Biochemist: The target is tRNA (cytidine(34)-2'-O)-methyltransferase: MRLALYQPDIPQNTGAILRLAACLDVGVDVIEPCGFVWDDRRLRRAGMDYLAGVDLVRHASWPRFLEARPPGRLVLLSTSATLRHTDAAFRPDDTLLLGRESAGVPPDVHHRADLAIRIPLRATARSLNVALAAALVLGEALRQTDGFPPNGIPPDGFPPDPLSDSPFEDPLP

The starting minibinder is: NELIKELARRFVEVLQELVRLVDAGRDDEETRRLYREVFLYLDLFAAYKRGDREAFRKAKAELKAVQ

Folding the sequences together gives this model.
Amino acid sequence: MRLALYQPDIPQNTGAILRLAACLDVGVDVIEPCGFVWDDRRLRRAGMDYLAGVDLVRHASWPRFLEARPPGRLVLLSTSATLRHTDAAFRPDDTLLLGRESAGVPPDVHHRADLAIRIPLRATARSLNVALAAALVLGEALRQTDGFPPNGIPPDGFPPDPLSDSPFEDPLP
Amino acid sequence: NELIKELARRFVEVLQELVRLVDAGRDDEETRRLYREVFLYLDLFAAYKRGDREAFRKAKAELKAVQ
Repeated sequence: MRLALYQPDIPQNTGAILRLAACLDVGVDVIEPCGFVWDDRRLRRAGMDYLAGVDLVRHASWPRFLEARPPGRLVLLSTSATLRHTDAAFRPDDTLLLGRESAGVPPDVHHRADLAIRIPLRATARSLNVALAAALVLGEALRQTDGFPPNGIPPDGFPPDPLSDSPFEDPLP
Repeated sequence: NELIKELARRFVEVLQELVRLVDAGRDDEETRRLYREVFLYLDLFAAYKRGDREAFRKAKAELKAVQ
């Protein structure tokens, strides 16, 4: 599972998506040009210290991204799509493609997508923030594919005990 | 692992509720609380992945305090 950001134009949203990806062990493709100057300090404020743990690839253009990307479907998140994200059957090798905050993706990018999906919103709803949209779709995709971090990672130092079955309980030292 | 499956389920539920409130045009303390919960769940996943018991315990305590 990977995220691809098509020409992102708000650095705070890019930083939040990088934090999301780092926490969930998901690779990120950034398709340039960005609508902001790429500045590690600015992105660190939004993404905190997670940037060092992210599989991040920056591509100079859309064609360069298409040449470099791994096998798998391009799944476009688009407000014009008819398939709800909850009705999509995700695959572990899908790349979730997110458009620009201001303008989405051009028609050629839209037509290249293997699948387009939508978050169902009310007609009167405000635009959903792209980082929140990414979290919602990625969360569903990982839930369907059993792809949350422990399935792809060897057992860590956390023992499987009855008190650890509750996310709100830890054994006291 | 059953702990991570339960955390994943709760994370998706919080995301769905947050989107429902945002879709309804809400921008109140409950909406901001759910946003904080989302990031605390992400901190839990990251801490668990790297075996960081202290970070996991901290994020779990902060999550309980927000709820």

Structural biologist: All structures and binding effects discussed here are computed predictions, not laboratory measurements.

Biochemist: If the starting binder acquires L15F/L42Y, which way would binding move?

Structural biologist: Sharply downward, by prediction. Binder L15, in helix 1, rests against target A135 and L136, while L42, in helix 2, meets target L20, C23 and L24. The mutant has no reliable pose, perhaps because rings crowd a surface that suits leucine.

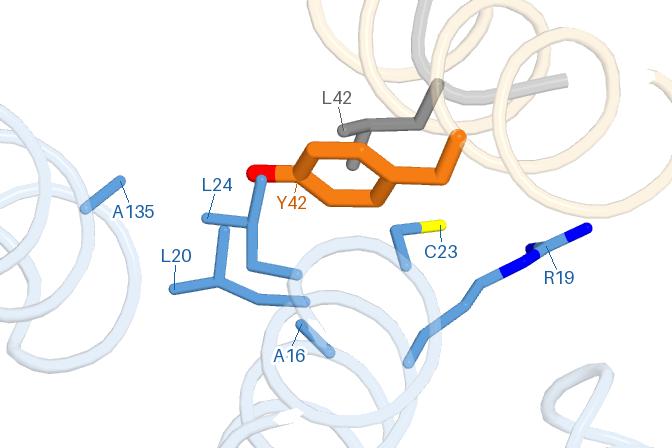
L42Y by target R19, L20, C23 and L24, with the old side chain gray, the new orange and target residues blue. Throughout, dashed lines are the polar contacts of just the one model drawn; the text follows the consensus of the predictions, so the two can differ.

Biochemist: Is V12T/Y48K a gain or a loss for binding?

Structural biologist: A predicted loss. Binder V12 touches target G139 and R143, and Y48 lies against target P150 and F158. The new placement is uncertain, but both substitutions add polarity where nonpolar packing probably matters.

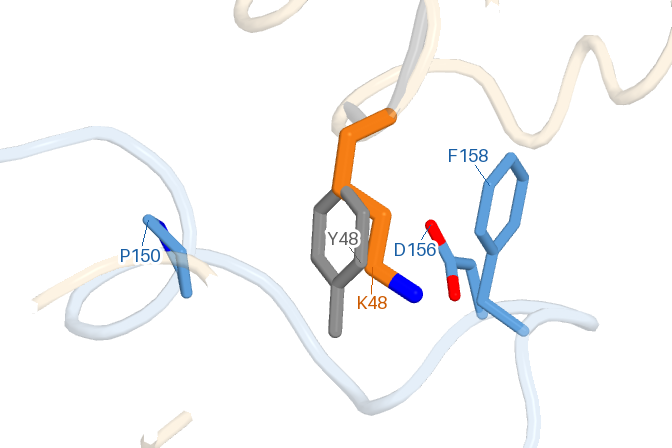
Y48K, overlaid on the earlier pose, near target P150 and F158.

Biochemist: Is R10Y/Y48W expected to enhance or reduce affinity?

Structural biologist: Expected to reduce it. Binder R10 starts against target F168, and Y48 against target P150 and F158. New rings could in principle suit such neighbours, but no dependable pose emerges to explain the loss.

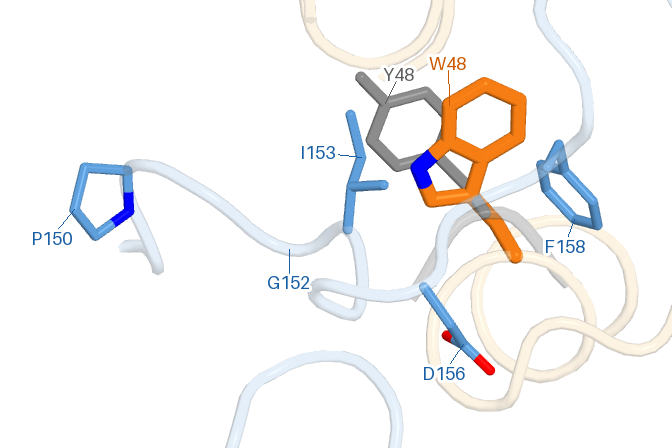
Y48W beside target P150, I153 and F158.

Biochemist: Where would L15Y/R53Q take binding?

Structural biologist: Far downward in the prediction, with no convincing pose. Tyrosine may be too large or polar for target A135 and L136. Glutamine may also forfeit the hydrogen bond from binder R53, in helix 3, to the target's G157 backbone.

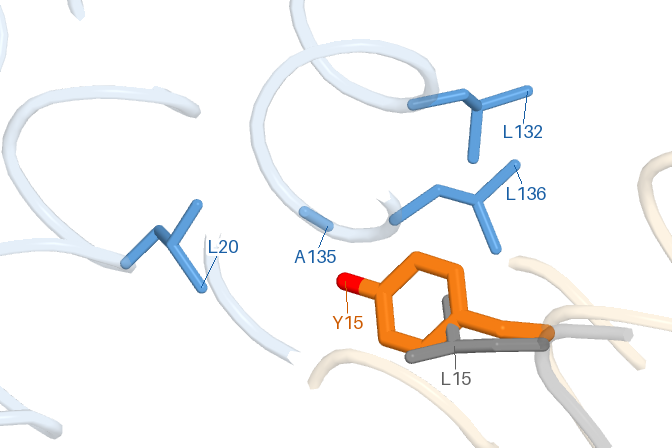
L15Y among target L20, L132, A135 and L136.

Biochemist: Would you call F11W/D43I a gain or a loss?

Structural biologist: A modelled loss. Binder F11 leans on target F148, and D43 forms a salt bridge with target R19. Isoleucine cannot keep that bridge and tryptophan needs more room, though the mutant's placement is unresolved.

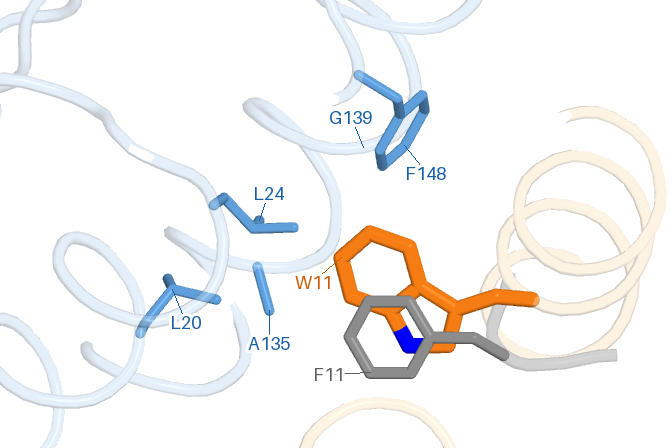
F11W near target L24, G139 and F148.

Biochemist: Should V12I/R50K raise or lower affinity?

Structural biologist: It is expected to raise it greatly, making this the best design so far. Binder I12 keeps target G139 and R143 and also reaches F148, plausibly through its extra carbon. Binder V19 picks up target L128. Binder R50 only grazes target Y50, and K50 has no lasting contact.

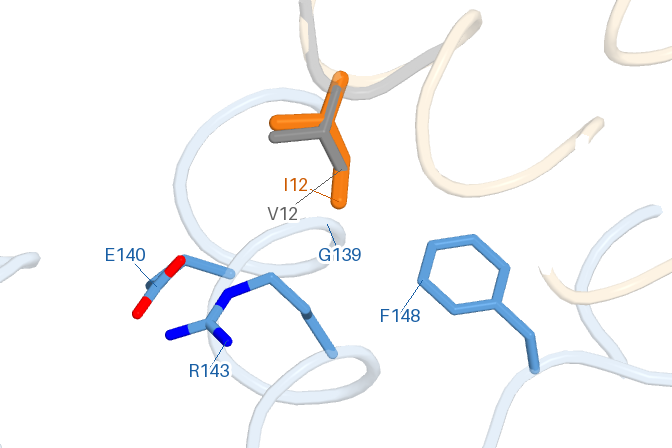
V12I with target G139, R143 and F148.

Biochemist: If that design acquires L7Q/G51A, how would binding move?

Structural biologist: Steeply downward, as computed. Binder L7 only brushes target F168, as the binder's loop residue G51 does target P154, P155 and F158. The loop may need glycine's flexibility, but without a trustworthy pose that is a guess.

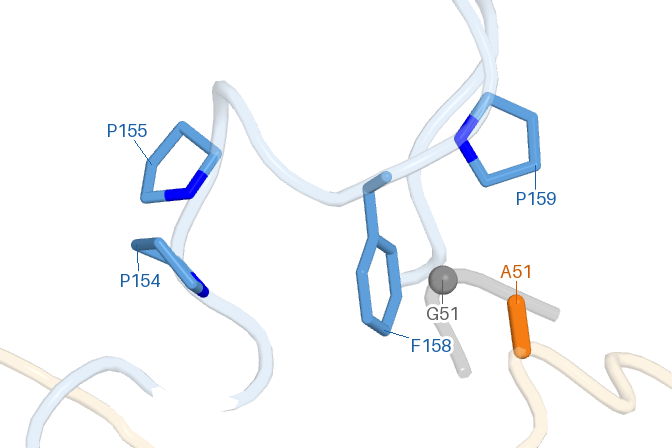
G51A near target P154, P155 and F158.

Biochemist: Does D23H/G51S come out as a gain or a loss?

Structural biologist: A large predicted loss. Like D23, binder H23 meets target L121 and R122 and bonds to the R122 backbone; it even adds a bond to target P120. Yet S51 only skims target F158, the pose shifts, and binder L3 and K60 leave target P167. A local gain may be costing contacts elsewhere.

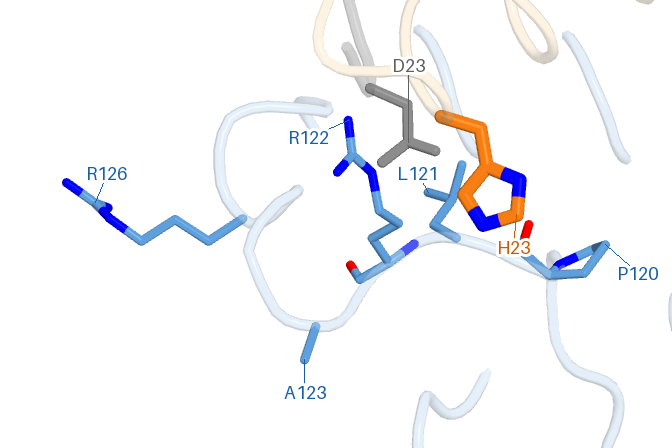
D23H beside target P120, L121 and R122.

Biochemist: Is R10Y/R57E likely to enhance or reduce affinity?

Structural biologist: Expected to reduce it severely, leaving no credible pose. Binder R57 pairs with target D165, so glutamate could turn attraction into repulsion. R10Y, beside target F168, appears in another losing mutant, but has not been tested alone.

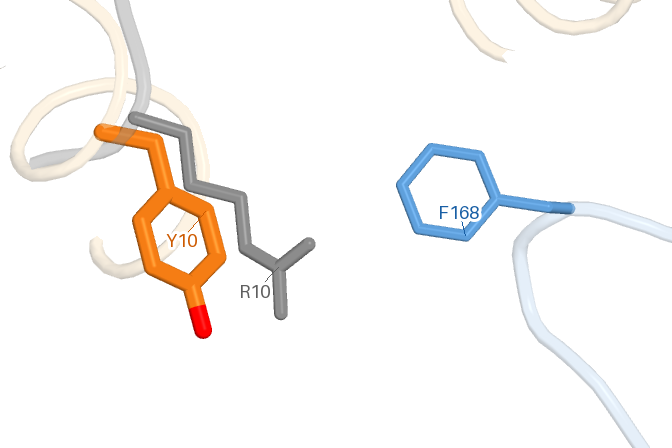
R10Y next to target F168.

Biochemist: Which direction would binding take with E6Q/I12N?

Structural biologist: Far downward, in the model. Binder E6 touches target F168, while I12 fits against target G139, R143 and F148. The complex becomes uncertain; I suspect asparagine's polar amide is poorly satisfied where isoleucine sits.

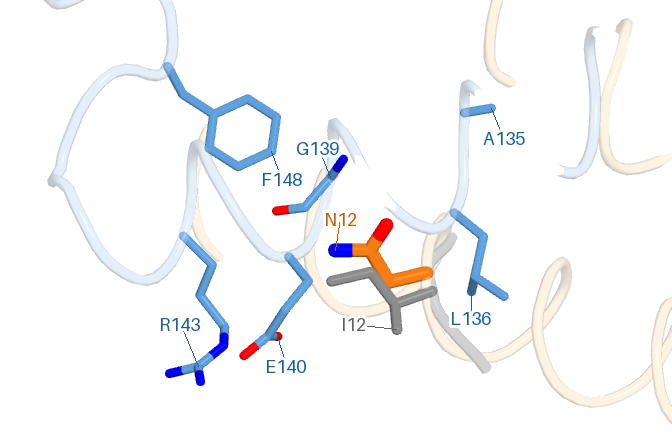
I12N among target G139, R143 and F148.

Biochemist: Is V38A/F45Y a gain or a loss, in your view?

Structural biologist: A heavy computed loss. Binder position 38 has no persistent contact either way. Binder F45 lies against target L24 and F148, whereas Y45 meets target C23 in a shifted pose, and binder I12 and V19 lose target R143 and L132, respectively. The hydroxyl may fit this greasy patch badly.

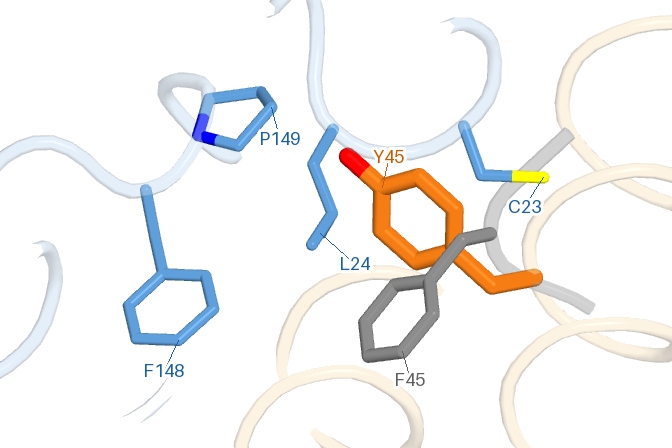
F45Y with target C23, L24 and F148.

Biochemist: Would K50Q alone enhance or reduce affinity?

Structural biologist: It is expected to reduce it greatly. Neither side chain holds the target steadily, yet the binder moves, separating its L3 from target P167 and its K60 from the target's S166 backbone. Losing the positive charge might matter; direct contacts do not explain it.

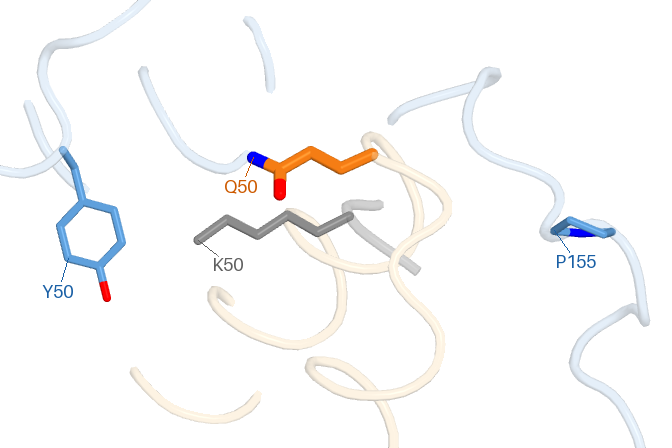
K50Q with target Y50 and P155.

Biochemist: Suppose the best design so far takes L42F/D43I. Where does binding go?

Structural biologist: A long way down, by prediction, with no settled pose. Binder D43's bridge to target R19 and hydrogen bond to target Y50 are impossible for isoleucine. Phenylalanine may also overfill leucine's place against target L20, C23 and L24.

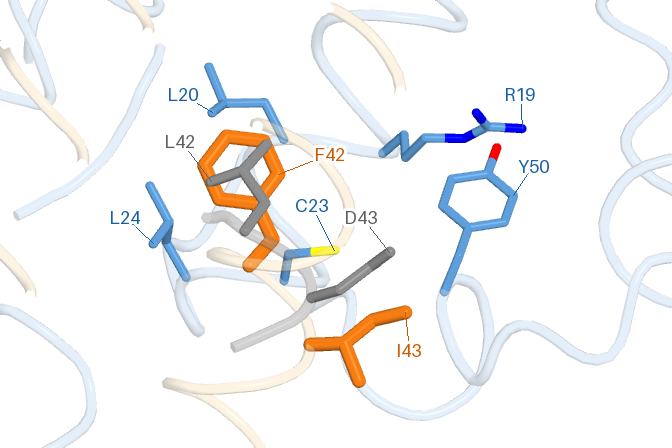
L42F/D43I facing target R19, L20, C23, L24 and Y50.

Biochemist: And A8G/V14S, gain or loss?

Structural biologist: A predicted gain, and both are carried forward. Binder G8 touches target F148 less than A8 does, and position 14 stays out of steady contact. Binder R10, F11 and F56 gain target L163, L24 and P162, respectively, although backbone bonds to target G157 and S166 disappear. Smaller side chains may let the helices settle differently, but neither substitution can take sole credit.

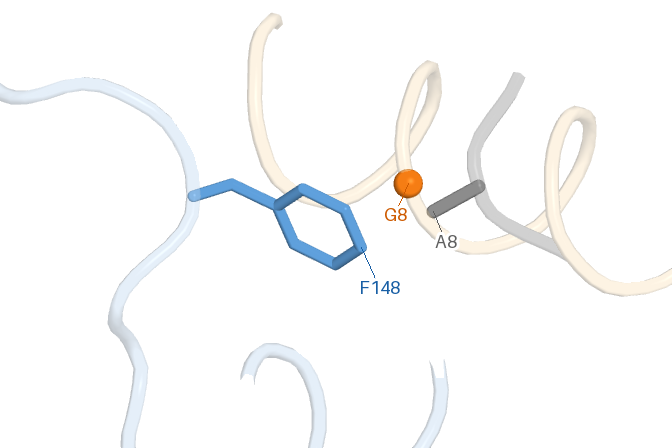
A8G beside target F148.

Biochemist: Is F39D expected to be affinity-enhancing or affinity-reducing?

Structural biologist: Expected to be enhancing, so it joins the best design so far. Binder F39, in helix 2, simply rests against target R19; D39 makes a salt bridge and a backbone hydrogen bond to it. Matching the arginine's charge seems more useful than covering it with a ring.

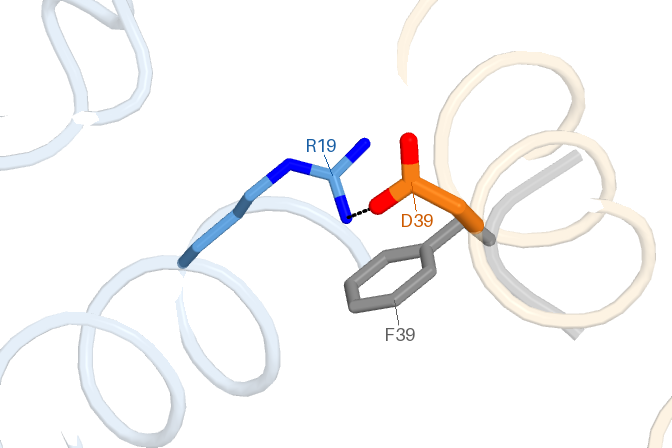
F39D next to target R19.

Biochemist: If that design acquires K50R, which way does binding move?

Structural biologist: Probably nowhere; the prediction stays about flat, and K50 remains. Neither residue has a stable target partner, though binder V22 loses target L132. Either positive side chain seems acceptable, which suggests V12I drives the earlier V12I/R50K gain.

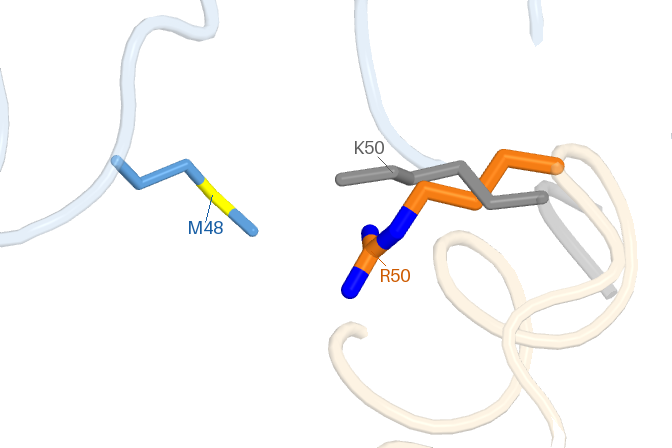
K50R with target M48.

Biochemist: Does L42D/A46M amount to a gain or a loss?

Structural biologist: A large modelled loss, without a reliable placement. Binder L42 nestles against target R19, L20, C23 and L24, and A46 against target C23. Aspartate would probably bury a charge in a mostly nonpolar site, while methionine may not fit alanine's space.

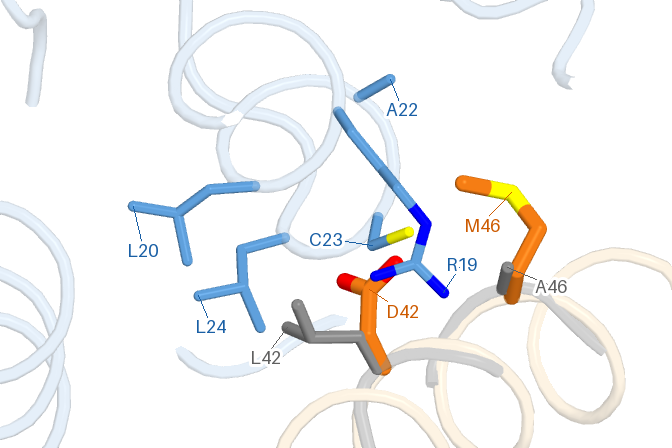
L42D/A46M, overlaid on the earlier pose, by target R19, L20, C23 and L24.

Biochemist: Should L3M/R53L enhance or reduce affinity?

Structural biologist: Expected to do neither, so it is not kept. Binder L3 hardly reaches target P160, whereas M3 contacts P160, D161 and P162. Binder L53 touches target G157 and F158 but loses arginine's hydrogen bonds to the G157 and P173 backbones. Added packing may offset lost bonds.

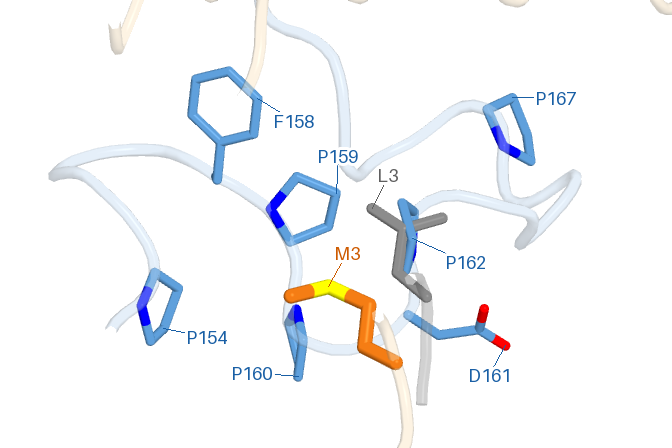
L3M near target P160, D161 and P162.

Biochemist: Which design is best overall?

Structural biologist: The one carrying A8G/V12I/V14S/F39D/R50K, predicted to bind far better than the start: NELIKELGRRFIESLQELVRLVDAGRDDEETRRLYREVDLYLDLFAAYKKGDREAFRKAKAELKAVQ

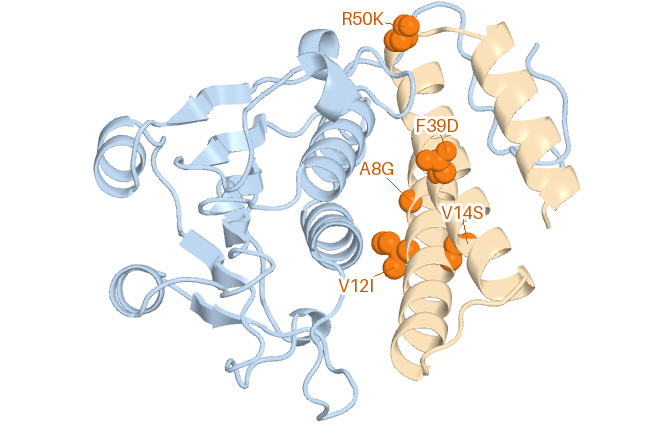
The final complex, with the target pale blue, the binder pale orange and side chains that differ from the start as orange spheres.

Biochemist: What does this target want from a binder?

Structural biologist: The predictions favor a closely fitted nonpolar core. On helix 1, binder F11 and I12 meet target F148, while L15, L18, V19 and V22 cover the target's L132, A135 and L136 patch. On helix 2, binder L42, F45 and A46 cover target C23 and L24, and Y48 lies against target P150 and F158.

Around that core, they favor complementary polar groups: binder D39 and D43 for target R19, K49 for target D25, and D23 for the target's R122 backbone. They also favor the binder's small G8 and S14 together, a positive residue at 50 and, tentatively, glycine at 51.

They argue against rings at binder positions 15 and 42, polar residues at 12 and 42, tyrosine at 45, and replacing D43 or Y48. Those warnings come from paired substitutions, so the blame on any single one remains an inference.